# Reshaping a nanobody against a ketosteroid isomerase-related protein

Our target is a ketosteroid isomerase-related protein from Actinomycetota. The site combines a strand-and-loop stretch containing two adjacent prolines, a helix with the loop after it, and another loop nearer the N-terminus.

Here is the target: MGEAREITDRLLDAYIAGDRDALVRLYATDAVAETPDAPRIEGGTAIADYLMAVRRAFPDAGRESTTRYESGDTAIDEGFFVGTHTEALITAEGLEVPPTGRSVRLRECNIVTVKDGMAVSHRQYFDQLDLMSQLGLVEPGGDTGSSRDAPSTDTSR

And here is our starting nanobody: QVQLQESGGGLVQAGSSLRLACAATGSTSNIVIMGWYRQAPGKQRGMVAIIQSDGETYYADSVKGRFTISRDNAKNTVYLQMNSLKPEDTATYYCHALSVDIGGGRIPLSSYWGQGTQVTVSS

Predicted starting complex, target first:
Amino acid sequence: MGEAREITDRLLDAYIAGDRDALVRLYATDAVAETPDAPRIEGGTAIADYLMAVRRAFPDAGRESTTRYESGDTAIDEGFFVGTHTEALITAEGLEVPPTGRSVRLRECNIVTVKDGMAVSHRQYFDQLDLMSQLGLVEPGGDTGSSRDAPSTDTSR
Amino acid sequence: QVQLQESGGGLVQAGSSLRLACAATGSTSNIVIMGWYRQAPGKQRGMVAIIQSDGETYYADSVKGRFTISRDNAKNTVYLQMNSLKPEDTATYYCHALSVDIGGGRIPLSSYWGQGTQVTVSS
């Protein structure tokens, strides 16, 4: 178990715990992050703030790690972000997604590169359409065989 | 591309009821959430109630059991029935719609807001 794995594990734990101060200490000042739902995030403080905005939208957030890898200075964590969407999710660009009350189990991958005991690069991958579908914002699975005229008692449409 | 028009606000005594309406016009077929927010002077705007296109609803704890959101799909209108009003419900009430906008950039969602309607509840 190397330094990249150790720092990455602490970083992901701090995120789920909602510990902003720990996140700021674990990211290098000039760290960069990439994620599907924000422009490239530059600076450890900005990355921590982004993660805290997501964490606040899901106050019961948890994580189910399935696979952990390490290659040199880079750690990879595959797993699921889990939580219930009970607070507004305000995106990095200011879009407000109202609380939906829906629970999510979102498959994600985190790739973290560590230098001098701090994360310098964090790349996050998840299927944004899957997230939107779990939140009830789009139809699940597209048009793969479900009738859009299927019997329903829902009159809100 | 979506326009929201609120109505039904006013001044009422505590314990009274009001019904707010929000009519949506324009490109309404892609609206996936409609709802109501409120903002009192000196406070942050907060969600009151939302209704998704599949009929699922969600309410702020402060209004559960007193407020009901509903939708008339034929009119593209959502309603907020507000019963047992309290002075703490005094606020400007804003209609909000969230629409899927597949060509709209990084996140394919757009928000639209009405101009607001005042609700004042006197003790």
């Amino acid at each position: 178990m190397g330094e990249a794995r150790e720092i990455t594990d602490r970083l992901l734990d701090a995120y789920i715990a909602g510990d902003r101060d720990a996140l700021v200490r674990l990211y290098a000042t000039d760290a960069v992050a990439e994620t599907p739902d924000a422009p490239r995030i530059e600076g450890g403080t900005a990355i921590a703030d982004y993660l805290m905005a997501v964490r606040r939208a899901f106050p019961d957030a948890g994580r189910e790690s399935t696979t952990r890898y390490e290659s040199g200075d880079t750690a990879i964590d595959e797993g699921f972000f889990v939580g219930t969407h009970t607070e507004a999710l305000i995106t990095a660009e200011g879009l407000e997604v109202p609380p939906t009350g829906r629970s999510v189990r979102l498959r994600e991958c985190n790739i973290v590169t560590v230098k001098d005991g701090m994360a310098v690069s964090h790349r996050q991958y998840f299927d944004q359409l899957d997230l939107m579908s779990q939140l009830g914002l789009v139809e699940p699975g597209g048009d793969t065989g479900s009738s859009r005229d299927a019997p329903s008692t829902d009159t809100s449409r | 591309q979506v326009q929201l028009q609120e109505s039904g606000g006013g001044l009422v005594q505590a314990g009274s009821s009001l019904r707010l309406a929000c009519a949506a016009t324009g490109s309404t077929s892609n609206i996936v959430i409609m709802g109501w927010y409120r903002q009192a002077p000196g406070k942050q705007r907060g969600m009151v109630a939302i209704i998704q296109s599949d009929g699922e609803t969600y309410y702020a704890d402060s209004v559960k059991g007193r407020f009901t959101i509903s939708r008339d799909n034929a009119k593209n209108t959502v309603y907020l029935q507000m019963n047992s009003l309290k002075p703490e419900d005094t606020a400007t009430y804003y209609c909000h719609a969230l629409s899927v906008d597949i060509g709209g950039g990084r996140i394919p969602l757009s928000s639209y807001w009405g101009q607001g309607t005042q609700v004042t509840v006197s003790s």

Every structure and outcome we discuss is a computational prediction, untested in the laboratory. Numbering runs sequentially along each chain, without an antibody scheme.

At the start, the binder's Ile33, Met47, Ile50 and Tyr58 gather around target Pro98 and Pro99. Binder Gln52 and Asp54 engage target Arg102, while CDR3 reaches target Leu95 and Met132. We compare each candidate with the reference, the best design so far.

## Lysine at 50, valine at 108

We begin with lysine in place of Ile50 in CDR2 and valine in place of Pro108 in CDR3. By the score, this candidate is about level with the reference, which stays. Isoleucine rests on target Pro98, whereas lysine only grazes Pro99 and Thr100. Valine gives up proline's contact with target Met132. The binder shifts and its Ile107 finds target Leu129, perhaps offsetting the losses.

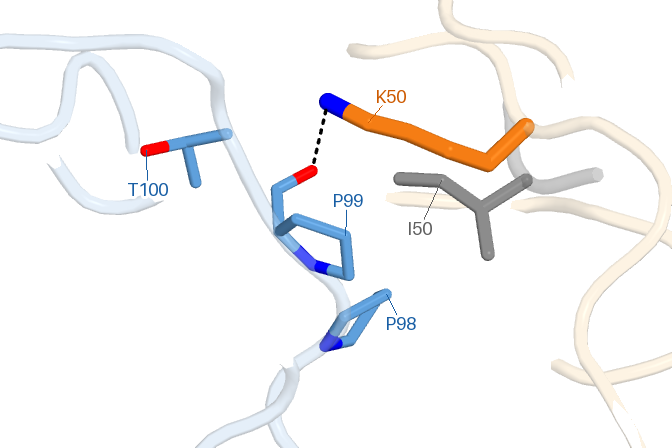
Lysine in place of Ile50 near target Pro98, Pro99 and Thr100, with the old side chain gray, the new one orange and target residues blue. In every panel, a dashed line is a polar contact in that particular model; some don't hold up in repeat predictions, and the text doesn't count them.

## Tyrosine at 53

With tyrosine in place of Ser53 in CDR2, the candidate is superior by the score and becomes the reference. Serine has no lasting partner. Tyrosine lies against target Gly136, Val138 and Glu139 and hydrogen-bonds to the Val138 backbone. As the binder resettles, its Gln52 gains hydrogen bonds to the backbone of target Leu135 and Gly136. A broad ring seems to reach a loop that serine cannot.

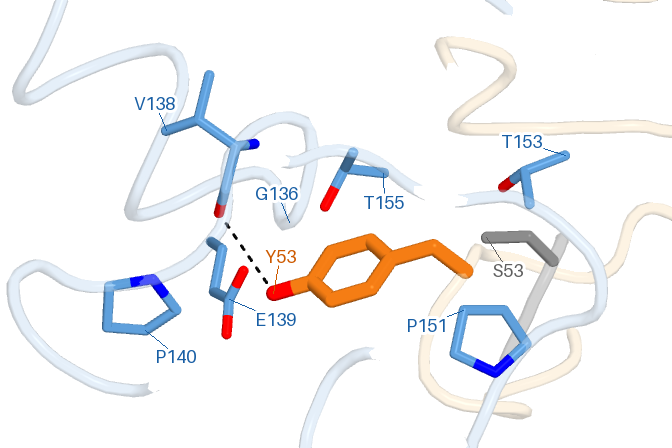
Tyrosine in place of Ser53, with target Gly136, Val138 and Glu139.

## Leucine at 50, lysine at 55

Leucine in place of Ile50 and lysine in place of Gly55, both in CDR2, prove inferior by the score, so we drop them. Leucine keeps target Pro98 and adds Pro99, and position 55 still has no steady partner. But binder Gln52 loses contacts with target Thr100, Arg102 and Leu135, so either mutation may disturb CDR2.

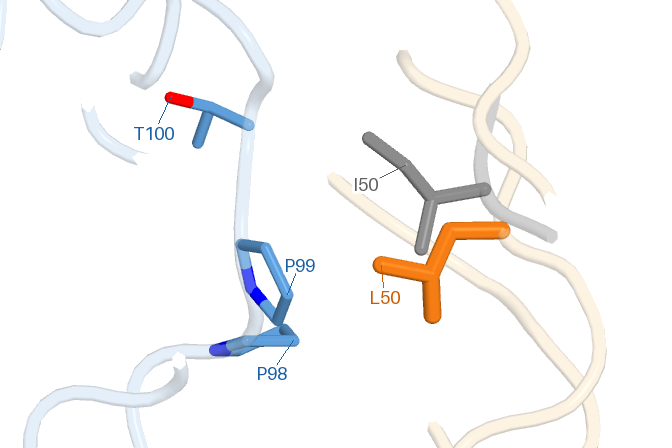
Leucine in place of Ile50, with target Pro98, Pro99 and Thr100.

## Serine at 55, phenylalanine at 58

Still in CDR2, we put serine in place of Gly55 and phenylalanine in place of Tyr58. The score is essentially unchanged, and the reference stands. Serine, like glycine, holds no contact. Phenylalanine covers the same target residues as tyrosine, Thr86 and Pro99 through Gly101, suggesting that the hydroxyl is dispensable.

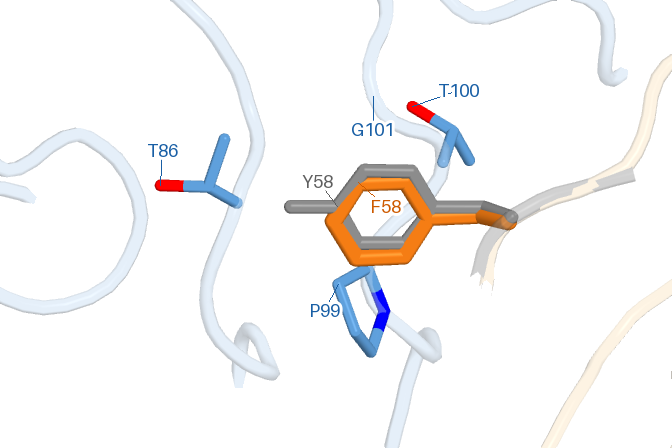
Phenylalanine in place of Tyr58, with target Thr86, Pro99, Thr100 and Gly101.

## Glutamine at 107, tryptophan at 109

In CDR3, glutamine in place of Ile107 and tryptophan in place of Leu109 give a candidate far inferior by the score. In the reference, which we keep, isoleucine touches target Asp37 and Thr91, and leucine touches Leu95 and Met132. The candidate cannot be placed reliably, so crowding by tryptophan or a cost from glutamine's polarity remains conjecture.

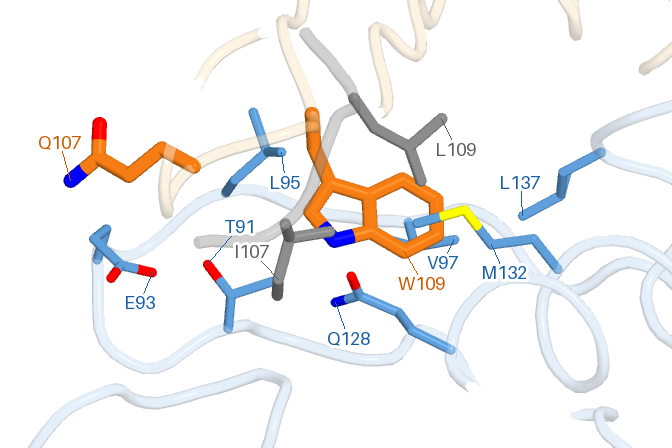
Glutamine in place of Ile107 and tryptophan in place of Leu109, with target Thr91, Leu95 and Met132.

## Serine at 53, glutamate at 109

Now take serine in place of Tyr53 with glutamate in place of Leu109. By the score this pair is far inferior, and we discard it. No dependable complex emerges. Plausibly, losing the ring against target Gly136, Val138 and Glu139 compounds the cost of putting a charge beside nonpolar Leu95 and Met132.

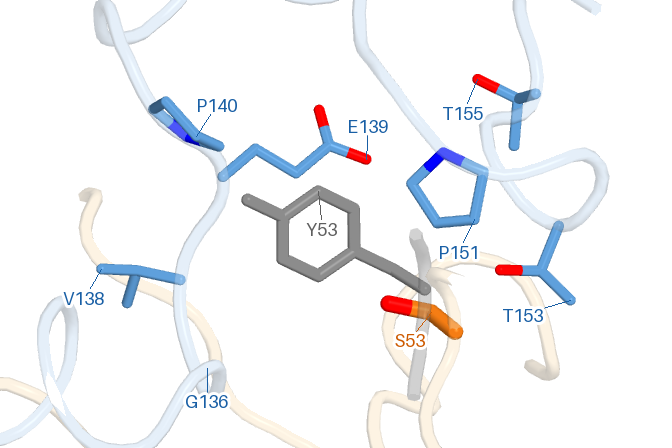
Serine in place of Tyr53, with target Gly136, Val138 and Glu139.

## Threonine at 103, methionine at 107

Threonine in place of Gly103 and methionine in place of Ile107, both in CDR3, are together superior by the score, and both carry forward. Position 103 has no stable contact before or after. Methionine keeps target Thr91 and trades Asp37 for Gln128 on the helix, while a shift brings binder Ser111 against target Leu95. Methionine's flexible reach may help, though threonine could also shape the loop.

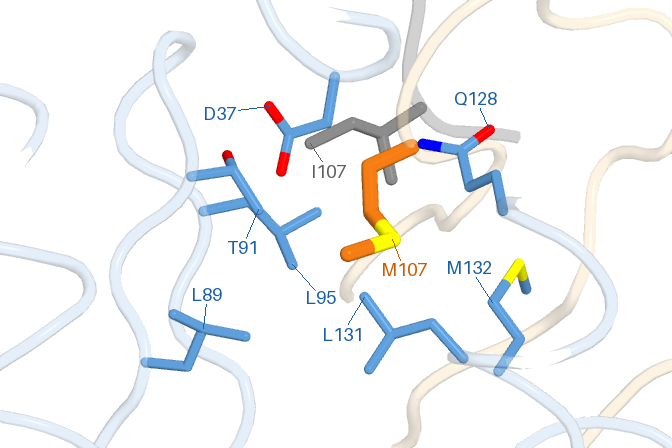
Methionine in place of Ile107, with target Asp37, Thr91 and Gln128.

## Aspartate at 56, threonine at 58

Back in CDR2, a candidate with aspartate in place of Glu56 and threonine in place of Tyr58 is inferior by the score and is set aside. Aspartate forms a salt bridge with target Arg102, where glutamate merely rests. Yet threonine scarcely reaches target Pro99 and Thr100, which the ring covers, and binder Gln52 loses its bonds to the target backbone. The salt bridge apparently cannot compensate.

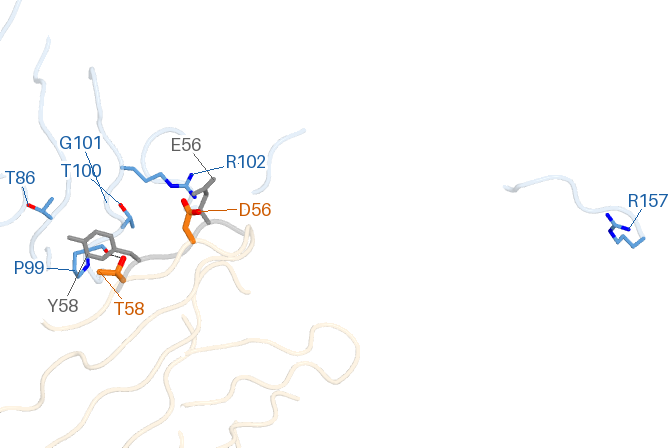
Aspartate in place of Glu56 and threonine in place of Tyr58, with target Pro99, Thr100 and Arg102.

## Valine at 31, aspartate at 110

Valine in place of Ile31 in CDR1, with aspartate in place of Ser110 in CDR3, scores about the same, so neither is kept. Position 31 has no steady partner either way, and both residues at 110 just brush target Leu95. These positions look peripheral, although CDR3 does lose contacts with target Gln128 and Met132.

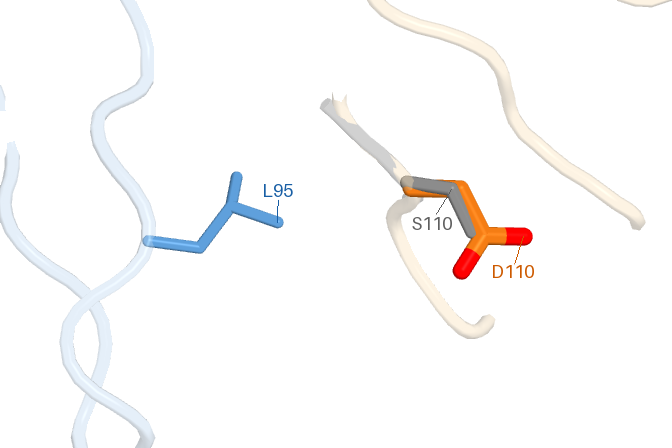
Aspartate in place of Ser110, with target Leu95.

## Serine at 53, lysine at 106

We next combine serine in place of Tyr53 with lysine in place of Arg106 in CDR3. The result is inferior by the score, and the reference holds. Serine forfeits all of tyrosine's contacts. Lysine retains a backbone hydrogen bond to target Gln128, but loses arginine's salt bridge to Glu93 and its packing along Asp37 to Pro39. Either loss could matter.

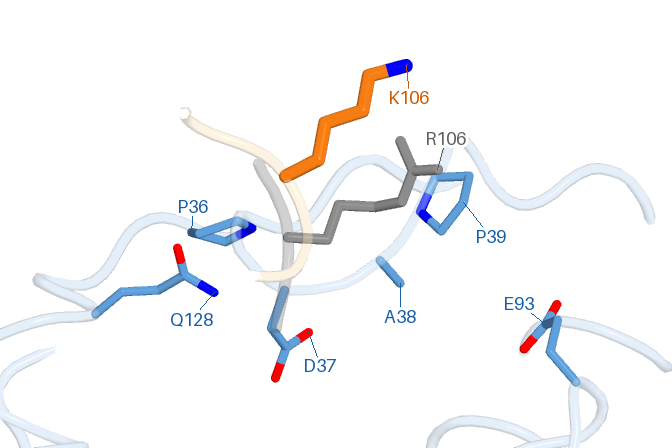
Lysine in place of Arg106, with target Asp37, Ala38, Pro39, Glu93 and Gln128.

## Glutamate at 28, lysine at 58

Glutamate in place of Thr28 in CDR1 and lysine in place of Tyr58 leave the candidate far inferior by the score, and neither survives. Its placement is uncertain. In the reference, Thr28 has no regular partner while Tyr58 covers target Pro99 through Gly101, so exchanging that ring for a charged chain is the likelier cause.

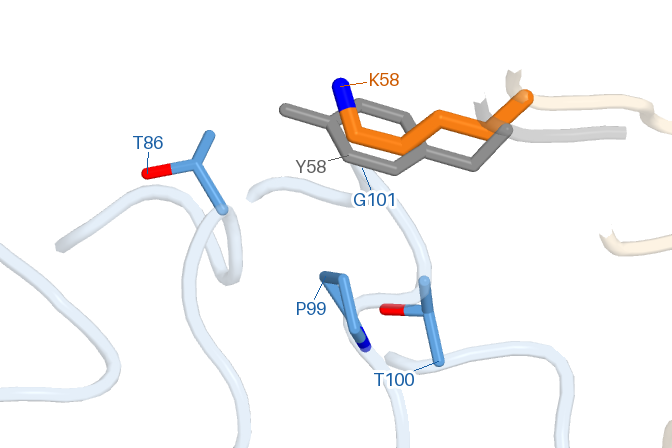
Lysine in place of Tyr58, with target Thr86, Pro99, Thr100 and Gly101.

## Valine at 50, lysine at 98

With valine in place of Ile50 and lysine in place of Leu98 in CDR3, we get a design far inferior by the score, and we leave it behind. There is no trustworthy arrangement to inspect. Valine shortens a side chain resting on target Pro98, and lysine may bury a charge where leucine meets target Leu95.

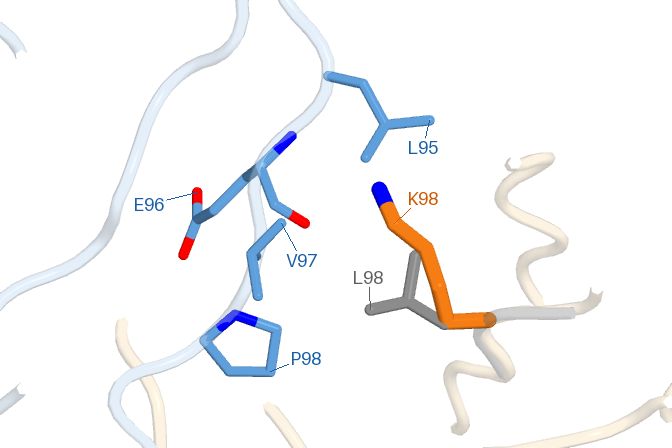
Lysine in place of Leu98, overlaid on the reference's pose, with target Leu95 through Pro98.

## Serine at 53, aspartate at 56

Serine in place of Tyr53 now accompanies aspartate in place of Glu56. By the score the combination is inferior, so the reference remains. Aspartate again turns a simple contact with target Arg102 into a salt bridge, while serine lets go of target Gly136 and Val138 through Pro140. The ring appears to be worth more than the charge pair.

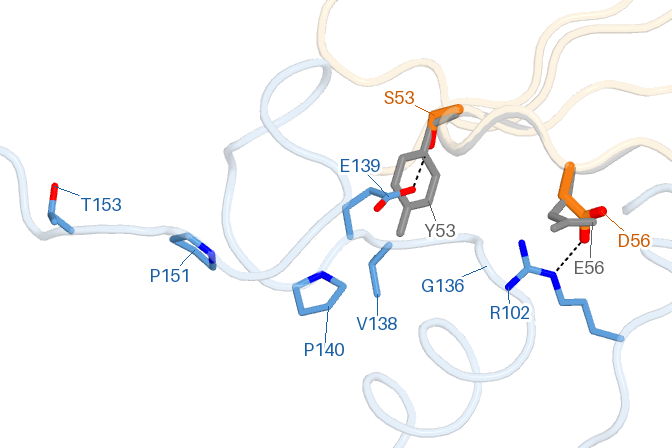
Serine in place of Tyr53 and aspartate in place of Glu56, with target Arg102, Gly136, Val138 and Glu139.

## Glutamine at 30, tryptophan at 111

A candidate carrying glutamine in place of Asn30 in CDR1 and tryptophan in place of Ser111 in CDR3 is far inferior by the score and goes no further. Position 30 stays disengaged, and tryptophan touches target Leu95 as serine does. The binder moves, and its Arg106 leaves target Asp37 through Pro39, but the contacts do not clearly explain so large a drop.

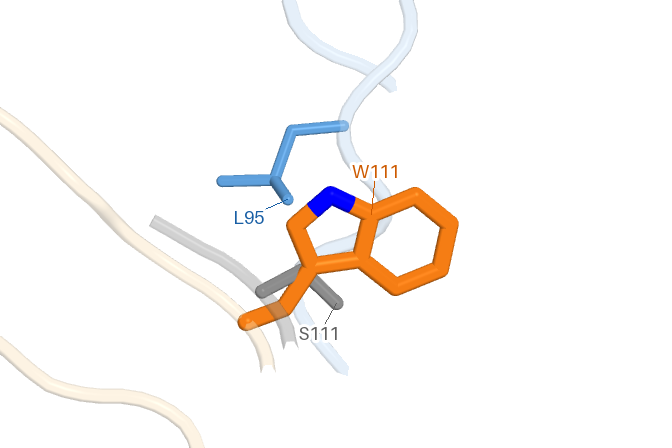
Tryptophan in place of Ser111, with target Leu95.

## Methionine at 52

On its own, methionine in place of Gln52 in CDR2 is far inferior by the score, so glutamine stays. Both touch target Thr100, but glutamine also hydrogen-bonds to Arg102 and to the backbone of Leu135 and Gly136. Methionine is similar in size but lacks the amide, which points to those hydrogen bonds as the important feature.

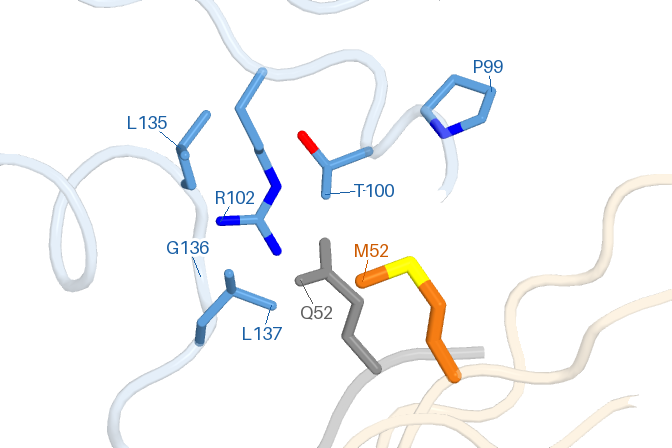
Methionine in place of Gln52, with target Thr100, Arg102, Leu135 and Gly136.

## Threonine at 32, aspartate at 111

Next come threonine in place of Val32 in CDR1 and aspartate in place of Ser111. By the score this candidate is superior, and it becomes our reference. Threonine preserves valine's packing against target Leu137 and adds a hydrogen bond to its backbone. Aspartate keeps target Leu95 and bonds to the Glu96 backbone. The binder shifts, extending Tyr53 to target Leu137 and Thr144, while its Arg106 loses packing along target Asp37 to Pro39. Both new bonds may contribute, but we cannot separate them.

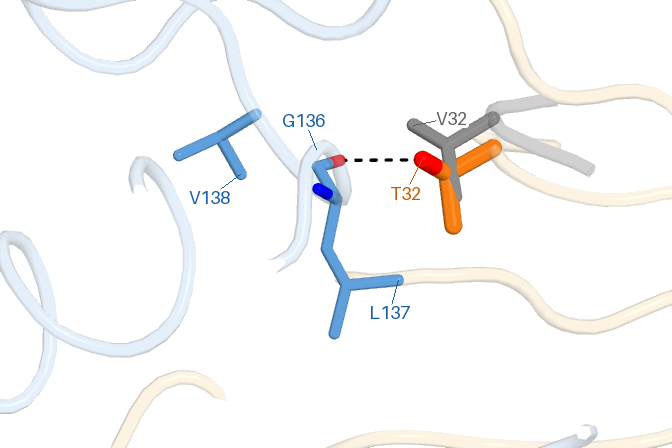
Threonine in place of Val32, with target Gly136, Leu137 and Val138.

## Serine at 53, tyrosine at 111

Serine in place of Tyr53, paired with tyrosine in place of Asp111, is inferior by the score, and we keep neither. The new tyrosine retains aspartate's contacts and adds packing on target Glu96 and a bond to the Val97 backbone. Serine, however, abandons target Gly136 through Glu139 and Thr144, which probably outweighs that gain.

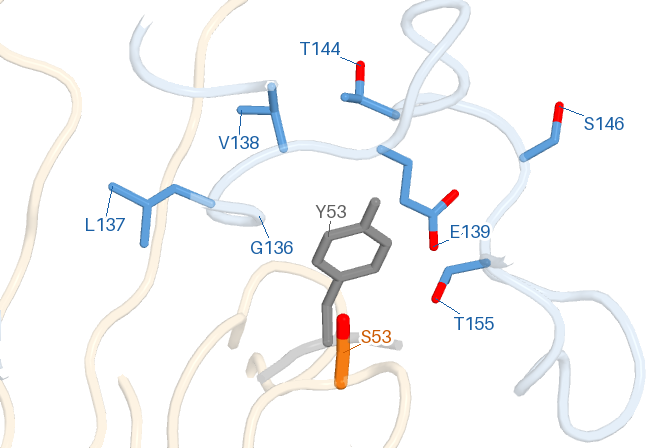
Serine in place of Tyr53, with target Gly136 through Glu139 and Thr144.

## Glutamate at 33

Glutamate in place of Ile33 in CDR1 is inferior by the score, so we retain isoleucine. It nestles against target Pro98 and Leu137, which glutamate only skims. A carboxylate seems poorly suited to this nonpolar spot, and binder Tyr53 also loses touch with target Leu137 and Thr144.

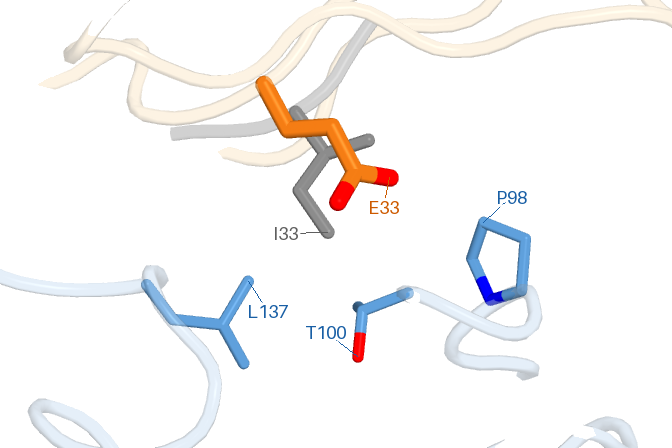
Glutamate in place of Ile33, with target Pro98, Thr100 and Leu137.

## The resulting design and what this target wants

Our best design has threonine in place of Val32, tyrosine in place of Ser53, threonine in place of Gly103, methionine in place of Ile107 and aspartate in place of Ser111. By the score it is far superior to the start, and its interface is predicted with confidence.

Here is its sequence: QVQLQESGGGLVQAGSSLRLACAATGSTSNITIMGWYRQAPGKQRGMVAIIQYDGETYYADSVKGRFTISRDNAKNTVYLQMNSLKPEDTATYYCHALSVDITGGRMPLSDYWGQGTQVTVSS

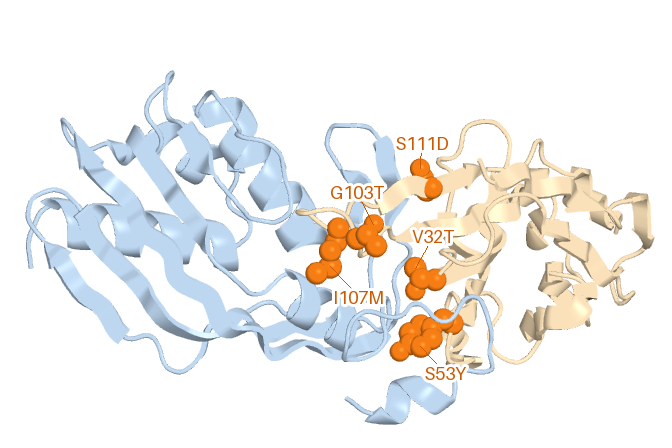
The whole final complex, with the target pale blue, the binder pale orange and side chains that differ from the start as orange spheres.

So what do the predictions favor? The clearest answers lie in CDR2: glutamine at 52 to link target Arg102 with the backbone at the helix end, tyrosine at 53 to cover the following loop, and an aromatic ring at 58 over target Pro99 through Gly101. Binder Asp54 pairs with target Arg102, although no candidate tests it.

Around that core, they favor nonpolar isoleucine at 33 and, judging from paired mutations, leucines at 98 and 109 against target Val97 and Leu95. Also on paired evidence, they favor methionine at 107 against the helix, and small polar residues at 32 and 111 that bond to the target backbone while keeping their packing.

They disfavor removing the amide at 52 or the rings at 53 and 58, even when a salt bridge appears nearby. They also argue against charges at 33, 98 and 109, where this target presents a nonpolar surface.